Fitting an antibody to a DUF7716 domain

How does a binder grip a surface where acidic side chains, tyrosines and exposed backbone lie side by side? It must cover the rings while finding partners for the polar groups it buries. That is the problem posed by this DUF7716 domain-containing protein from Cystobacterineae.

Target: MSAEKFESLGQVLLAVDEDRTYGFALYMRDGPPWLESTECMFLERDVYSGDLPEAAANNGLRYILSGSHVFQVVNNARLQRPDVGVSGLVEALSFYFRNDAFILF

Starting antibody Fv: VH: QVQLQQSGPELVRPGVSVKISCKGSGHNFTSYNTHWVRQSHVKSLEWIGVINSKSGKTNYNQRFKGKATMTVDKSSSTAYLELARLTSEDSAIYYCSRSERTRPRGLDYWGQGTTLTVSS VL: DIMLTQSPLSLPVSLGDQASISCRSSQGPPKKDDEGFIEWYLQKPGQSPKLLIYKVSNRFSGVPDRFSGSGSGTDFILKISRVEAEDLGVYYCFQPFVGVLTFGGGTKLEIK

Every structure and change in binding here is computed, and none is measured. HC and LC mark the antibody's heavy and light chains, each numbered sequentially; unlabelled residues are the target's. Initially, both chains surround Tyr48, while HC lysines and arginines pair with Glu44, Asp51 and Glu54.

1. Problem: Does HC proline 104 to glycine, in CDR-H3, bring about stronger binding than the starting design's? Solution: No, predicted binding weakens. Proline rests against Tyr48, whereas glycine only grazes Val47 and Tyr48. Losing the side chain probably costs packing and loosens the loop.

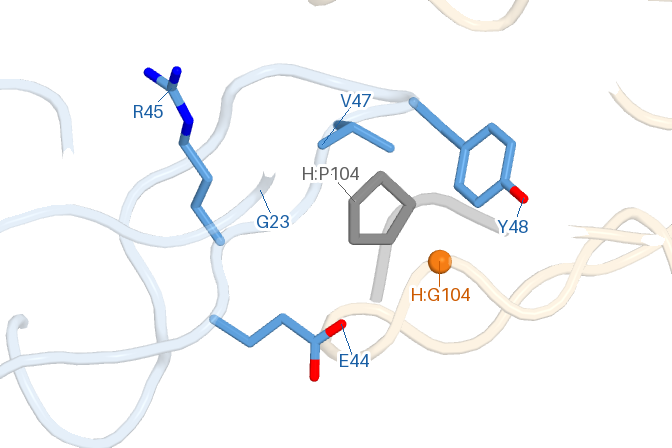
HC proline 104 to glycine near Val47 and Tyr48, with the old side chain gray, the new orange and the target blue. Dashes in these pictures mark polar contacts in a single prediction; the discussion ignores those that don't recur across predictions.

2. Problem: How would you describe the impact of HC asparagine 52 to tyrosine, LC phenylalanine 94 to leucine and LC leucine 101 to tyrosine? Solution: Strongly negative, the prediction says. Originally, HC Asn52 hydrogen-bonds to Asp51 from CDR-H2, while in CDR-L3, LC Leu101 packs against Tyr48 and LC Phe94 skims it. The variant has no reliable pose; crowding is plausible, but no single mutation can be blamed.

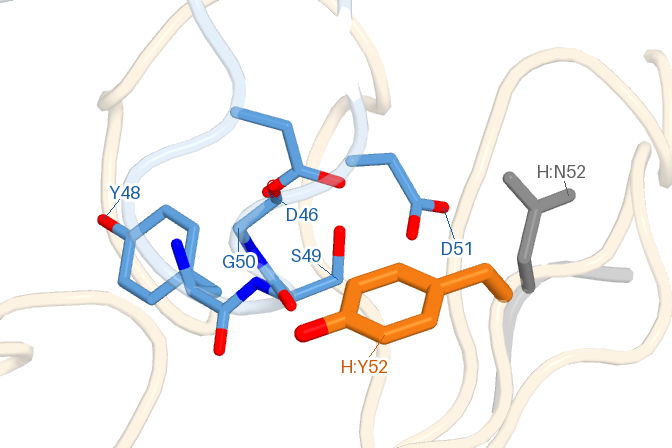
HC asparagine 52 to tyrosine near Asp51, overlaid on the earlier pose.

3. Problem: Is binding diminished by HC valine 50 to glutamate, in CDR-H2? Solution: Yes, greatly diminished in the model. Valine lightly touches Tyr48 and Ser49, and glutamate yields no trustworthy pose. Burying another negative charge near Asp46 is probably costly.

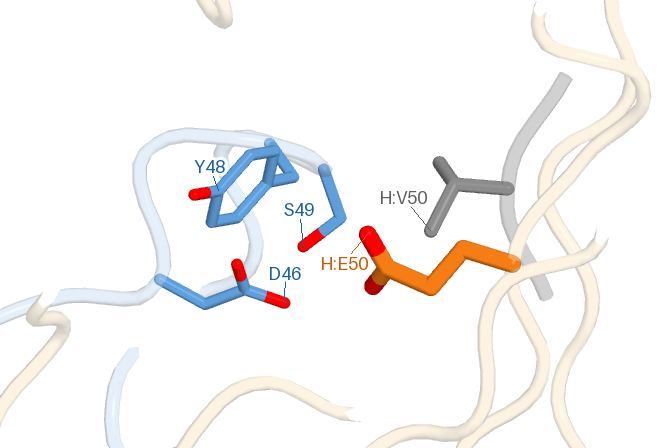
HC valine 50 to glutamate near Asp46, Tyr48 and Ser49.

4. Problem: Is HC proline 104 to asparagine likely to strengthen binding? Solution: Yes, likely. Asparagine keeps the Tyr48 packing, adds packing on Glu44 and Val47, and hydrogen-bonds to Glu44 and the backbone of Arg45 and Val47. Its small amide, able to donate and accept, seems well matched to this loop. This becomes the best design so far.

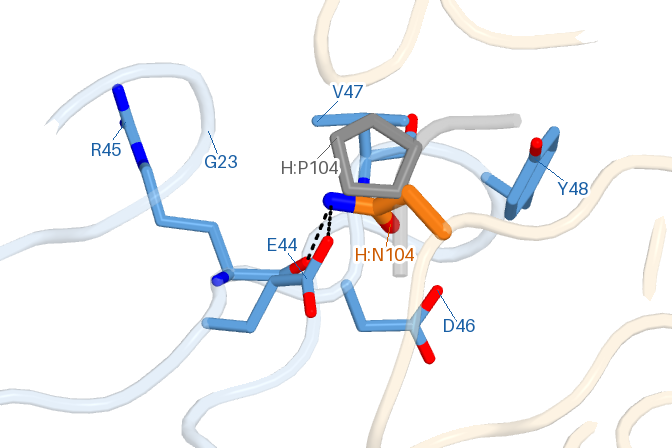
HC proline 104 to asparagine beside Glu44, Arg45, Val47 and Tyr48.

5. Problem: Do LC glycine 36 to threonine, LC phenylalanine 97 to asparagine and LC valine 98 to asparagine give better affinity than the best design so far? Solution: Yes, better predicted affinity, and all three are kept. In CDR-L1, a glancing contact with Tyr22 becomes a hydrogen bond from the LC Thr36 backbone. In CDR-L3, LC 97 still just brushes Val47, LC 98 trades packing on Val47 for backbone pairing, and LC Gly99 pairs with the Tyr48 backbone. Better backbone alignment may explain the shared gain.

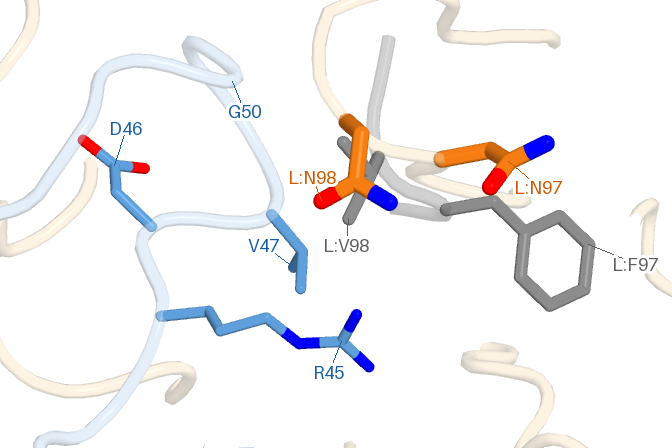
LC valine 98 to asparagine and LC phenylalanine 97 to asparagine near Arg45 and Val47.

6. Problem: Do HC asparagine 104 to histidine, LC threonine 36 to valine and LC lysine 55 to tyrosine render the binder less effective? Solution: Yes, less effective, as modelled. Histidine keeps the bond to the Arg45 backbone but loses those to Glu44 and Val47, and valine lets go of Tyr22. In CDR-L2, tyrosine bonds to the Tyr22 and Gly23 backbone but forfeits lysine's salt bridge with Glu44. Losing two partners of that acid may outweigh the gains.

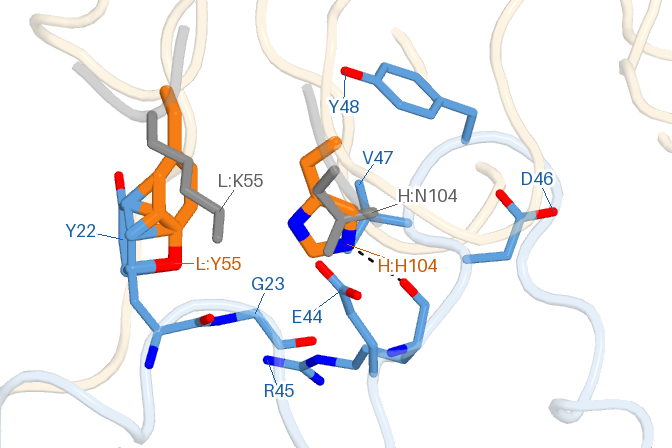
HC asparagine 104 to histidine and LC lysine 55 to tyrosine near Tyr22, Gly23 and Glu44.

7. Problem: Do HC valine 50 to isoleucine, HC serine 99 to leucine and HC glycine 106 to asparagine bring about stronger binding? Solution: No, computed binding weakens. Leucine packs on Tyr48 as serine does, but HC 50 eases off Ser49 and HC 106, in CDR-H3, loses its backbone bond to Tyr48. Despite new LC contacts, HC bonds to Asp46 and Asp51 also disappear, suggesting that the combined bulk displaces the heavy chain.

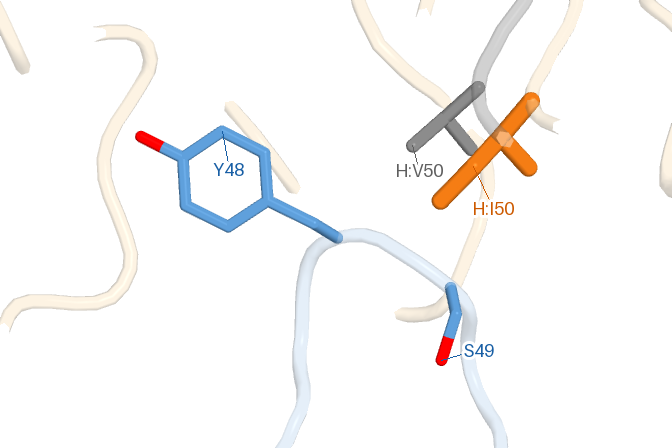
HC valine 50 to isoleucine beside Tyr48 and Ser49.

8. Problem: What is the impact of HC asparagine 59 to aspartate, LC phenylalanine 37 to leucine and LC glutamate 39 to methionine? Solution: Very negative, most likely. No dependable pose emerges. The mutations remove an amide bonded to the Ser49 backbone, a CDR-L1 ring lying against Tyr22, Gly23 and Val47, and a carboxylate bonded to Tyr48. Any of these losses could matter.

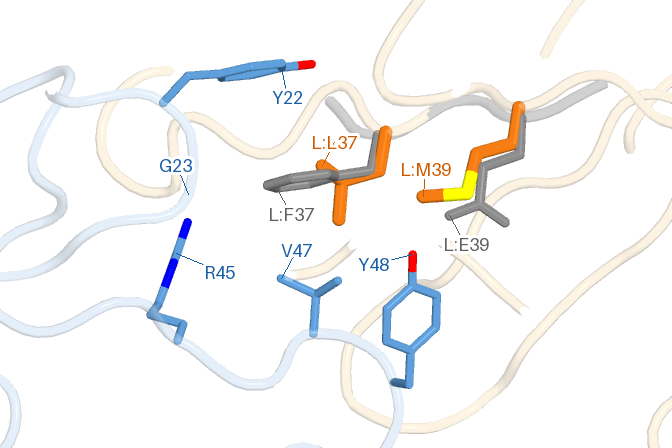
LC phenylalanine 37 to leucine and LC glutamate 39 to methionine near Tyr22, Val47 and Tyr48, overlaid on the earlier pose.

9. Problem: Is binding diminished by LC lysine 32 to asparagine, in CDR-L1? Solution: No, it is predicted to be about the same. Both residues bond to His69 through their own backbone, which may explain the tolerance, although HC Asn104 loses a bond to Glu44. Lysine stays.

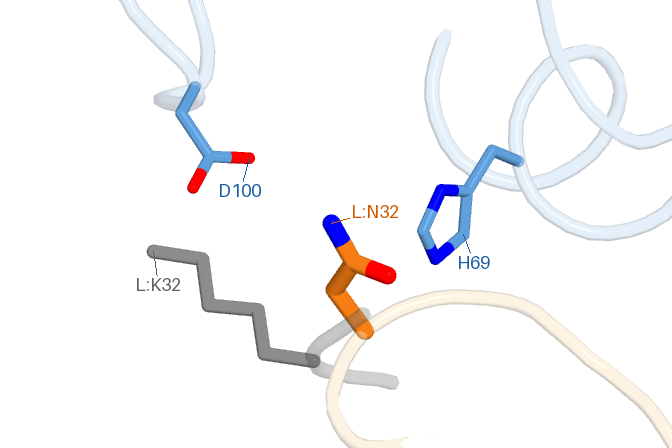
LC lysine 32 to asparagine near His69 and Asp100.

10. Problem: Are HC asparagine 104 to tryptophan, LC aspartate 34 to serine and LC phenylalanine 37 to aspartate likely to strengthen binding? Solution: No, they probably weaken it greatly. Tryptophan covers Tyr22, Gly23, Val47 and Tyr48 but abandons asparagine's bonds to Glu44 and the target backbone. LC 34 loses its bond to Ser66, and LC 37 loses all steady contact. One large ring apparently cannot offset these combined losses.

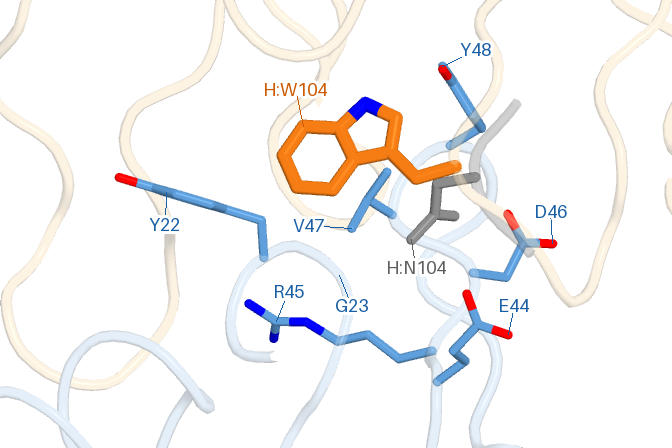
HC asparagine 104 to tryptophan near Tyr22, Glu44, Val47 and Tyr48.

11. Problem: Does LC lysine 32 to arginine give better affinity? Solution: No, about equal predicted affinity, so lysine stays. Arginine keeps the backbone bond to His69, packs against it and forms a salt bridge with Asp100. The added contacts bring no evident benefit, perhaps because water competes for them.

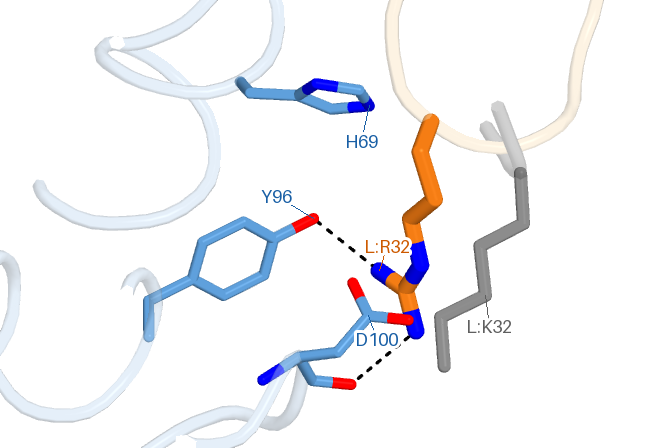
LC lysine 32 to arginine near His69, Tyr96 and Asp100.

12. Problem: Do HC glycine 106 to threonine, LC phenylalanine 37 to tryptophan and LC glycine 99 to aspartate render the binder less effective? Solution: Yes, far less effective in the model, with no credible pose. Beforehand, both glycines bond to Tyr48 through their backbones, and the phenylalanine lies against Tyr22, Gly23 and Val47. Such close approaches may leave no room for three larger residues.

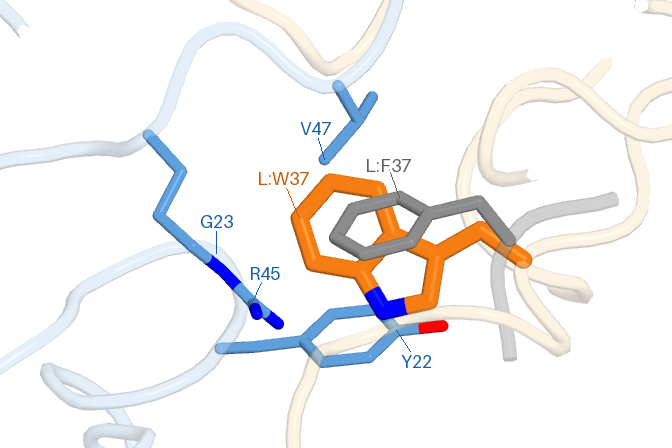
LC phenylalanine 37 to tryptophan near Tyr22, Gly23 and Val47, overlaid on the earlier pose.

13. Problem: Does LC aspartate 33 to tyrosine, in CDR-L1, bring about stronger binding? Solution: Yes, stronger binding is predicted, making this the best design so far. Aspartate offers just a backbone bond to Gln72. Tyrosine packs against Arg45, Tyr63 and Ser66 and bonds to Ser66 through its backbone, while LC Lys32 engages Tyr63 and LC Asp34 takes over Gln72. The ring seems to seat the whole loop.

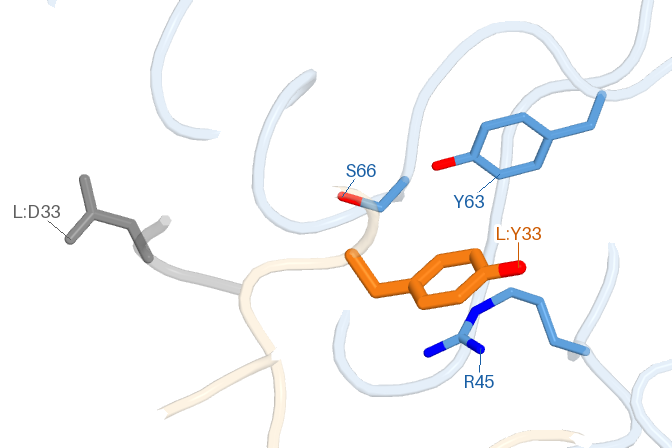
LC aspartate 33 to tyrosine beside Arg45, Tyr63 and Ser66, with the old binder overlaid on the new pose.

14. Problem: What is the impact of LC tyrosine 33 to arginine? Solution: Negative, most likely. Arginine reaches Leu65, the Phe97 backbone and Asp100, where it forms a salt bridge. However, the ring's packing on Arg45, Tyr63 and Ser66 is gone, as is the bond from LC Lys32 to Tyr63. A flexible, charged side chain appears to be a poorer anchor.

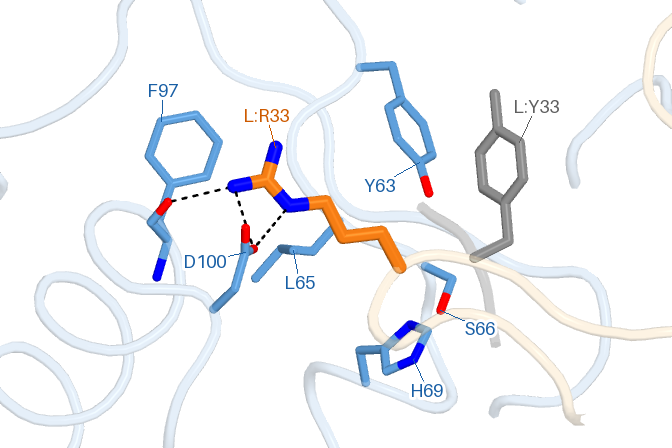
LC tyrosine 33 to arginine near Tyr63, Leu65 and Asp100, with the old binder overlaid on the new pose.

15. Problem: Is binding diminished by HC serine 99 to threonine, HC arginine 103 to lysine and LC lysine 32 to threonine? Solution: Yes, the model finds it diminished. In CDR-H3, HC 99 still packs on Tyr48, and HC 103 turns a faint Glu44 contact into a salt bridge, but HC Asn104 loosens its hold on that acid. LC 32 leaves Tyr63 for Tyr96 while still bonding to His69. These exchanges seem unfavorable together.

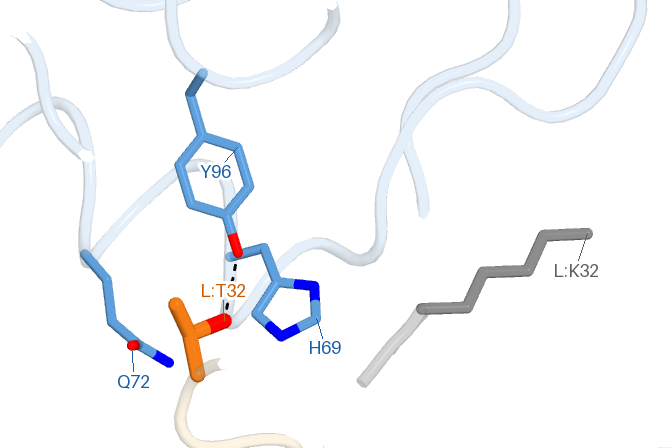
LC lysine 32 to threonine near His69 and Tyr96, with the old binder overlaid on the new pose.

16. Problem: Is LC lysine 32 to threonine alone likely to strengthen binding? Solution: No, it probably weakens it. The backbone bond to His69 survives, but LC 32 releases Tyr63, and LC Tyr33 loses its packing on Arg45 and Tyr63 and its bond to Ser66. This position tolerates asparagine and arginine before that tyrosine arrives, so lysine may now be supporting its neighbor, or threonine's branching may distort the loop.

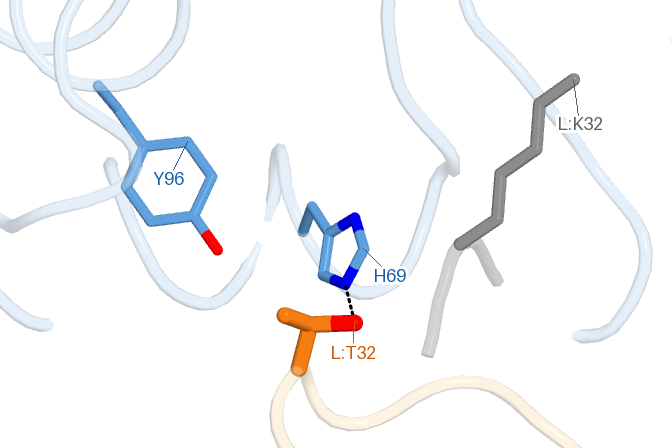
LC lysine 32 to threonine near His69 and Tyr96, with the old binder overlaid on the new pose.

The best design overall comes from trial 13, carrying HC Asn104 with LC Tyr33, Thr36, Asn97 and Asn98. It has a confidently modelled interface and is predicted to bind far better than the start.

Final design: VH: QVQLQQSGPELVRPGVSVKISCKGSGHNFTSYNTHWVRQSHVKSLEWIGVINSKSGKTNYNQRFKGKATMTVDKSSSTAYLELARLTSEDSAIYYCSRSERTRNRGLDYWGQGTTLTVSS VL: DIMLTQSPLSLPVSLGDQASISCRSSQGPPKKYDETFIEWYLQKPGQSPKLLIYKVSNRFSGVPDRFSGSGSGTDFILKISRVEAEDLGVYYCFQPNNGVLTFGGGTKLEIK

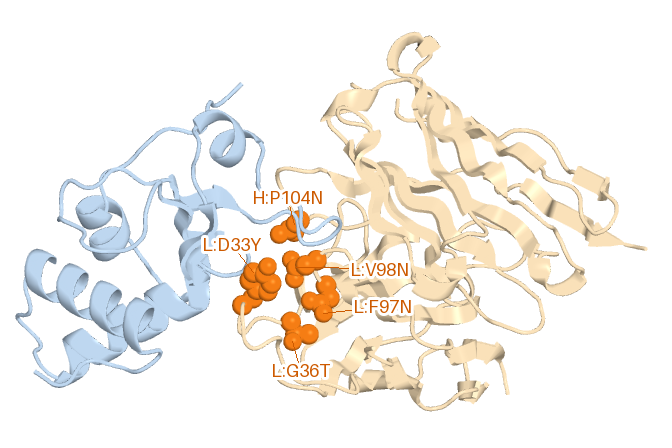
The final complex, with the target pale blue, the binder pale orange and the mutated side chains as orange spheres.

What does this target want? The predictions favor a close fit to the loop around Tyr48: a small amide at HC 104 for Glu44 and the nearby backbone, valine at HC 50, and CDR-L3 backbone pairing with Val47 and Tyr48. They also favor an aromatic ring at LC 33 against Arg45, Tyr63 and Ser66, with lysine beside it at LC 32. On the weaker evidence of combined mutations, they favor keeping LC Phe37 against Tyr22, LC Glu39 bonded to Tyr48, LC Lys55 paired with Glu44, and the glycines at HC 106 and LC 99. They argue against an acid at HC 50, added bulk around Tyr48, and trading established packing for a new salt bridge.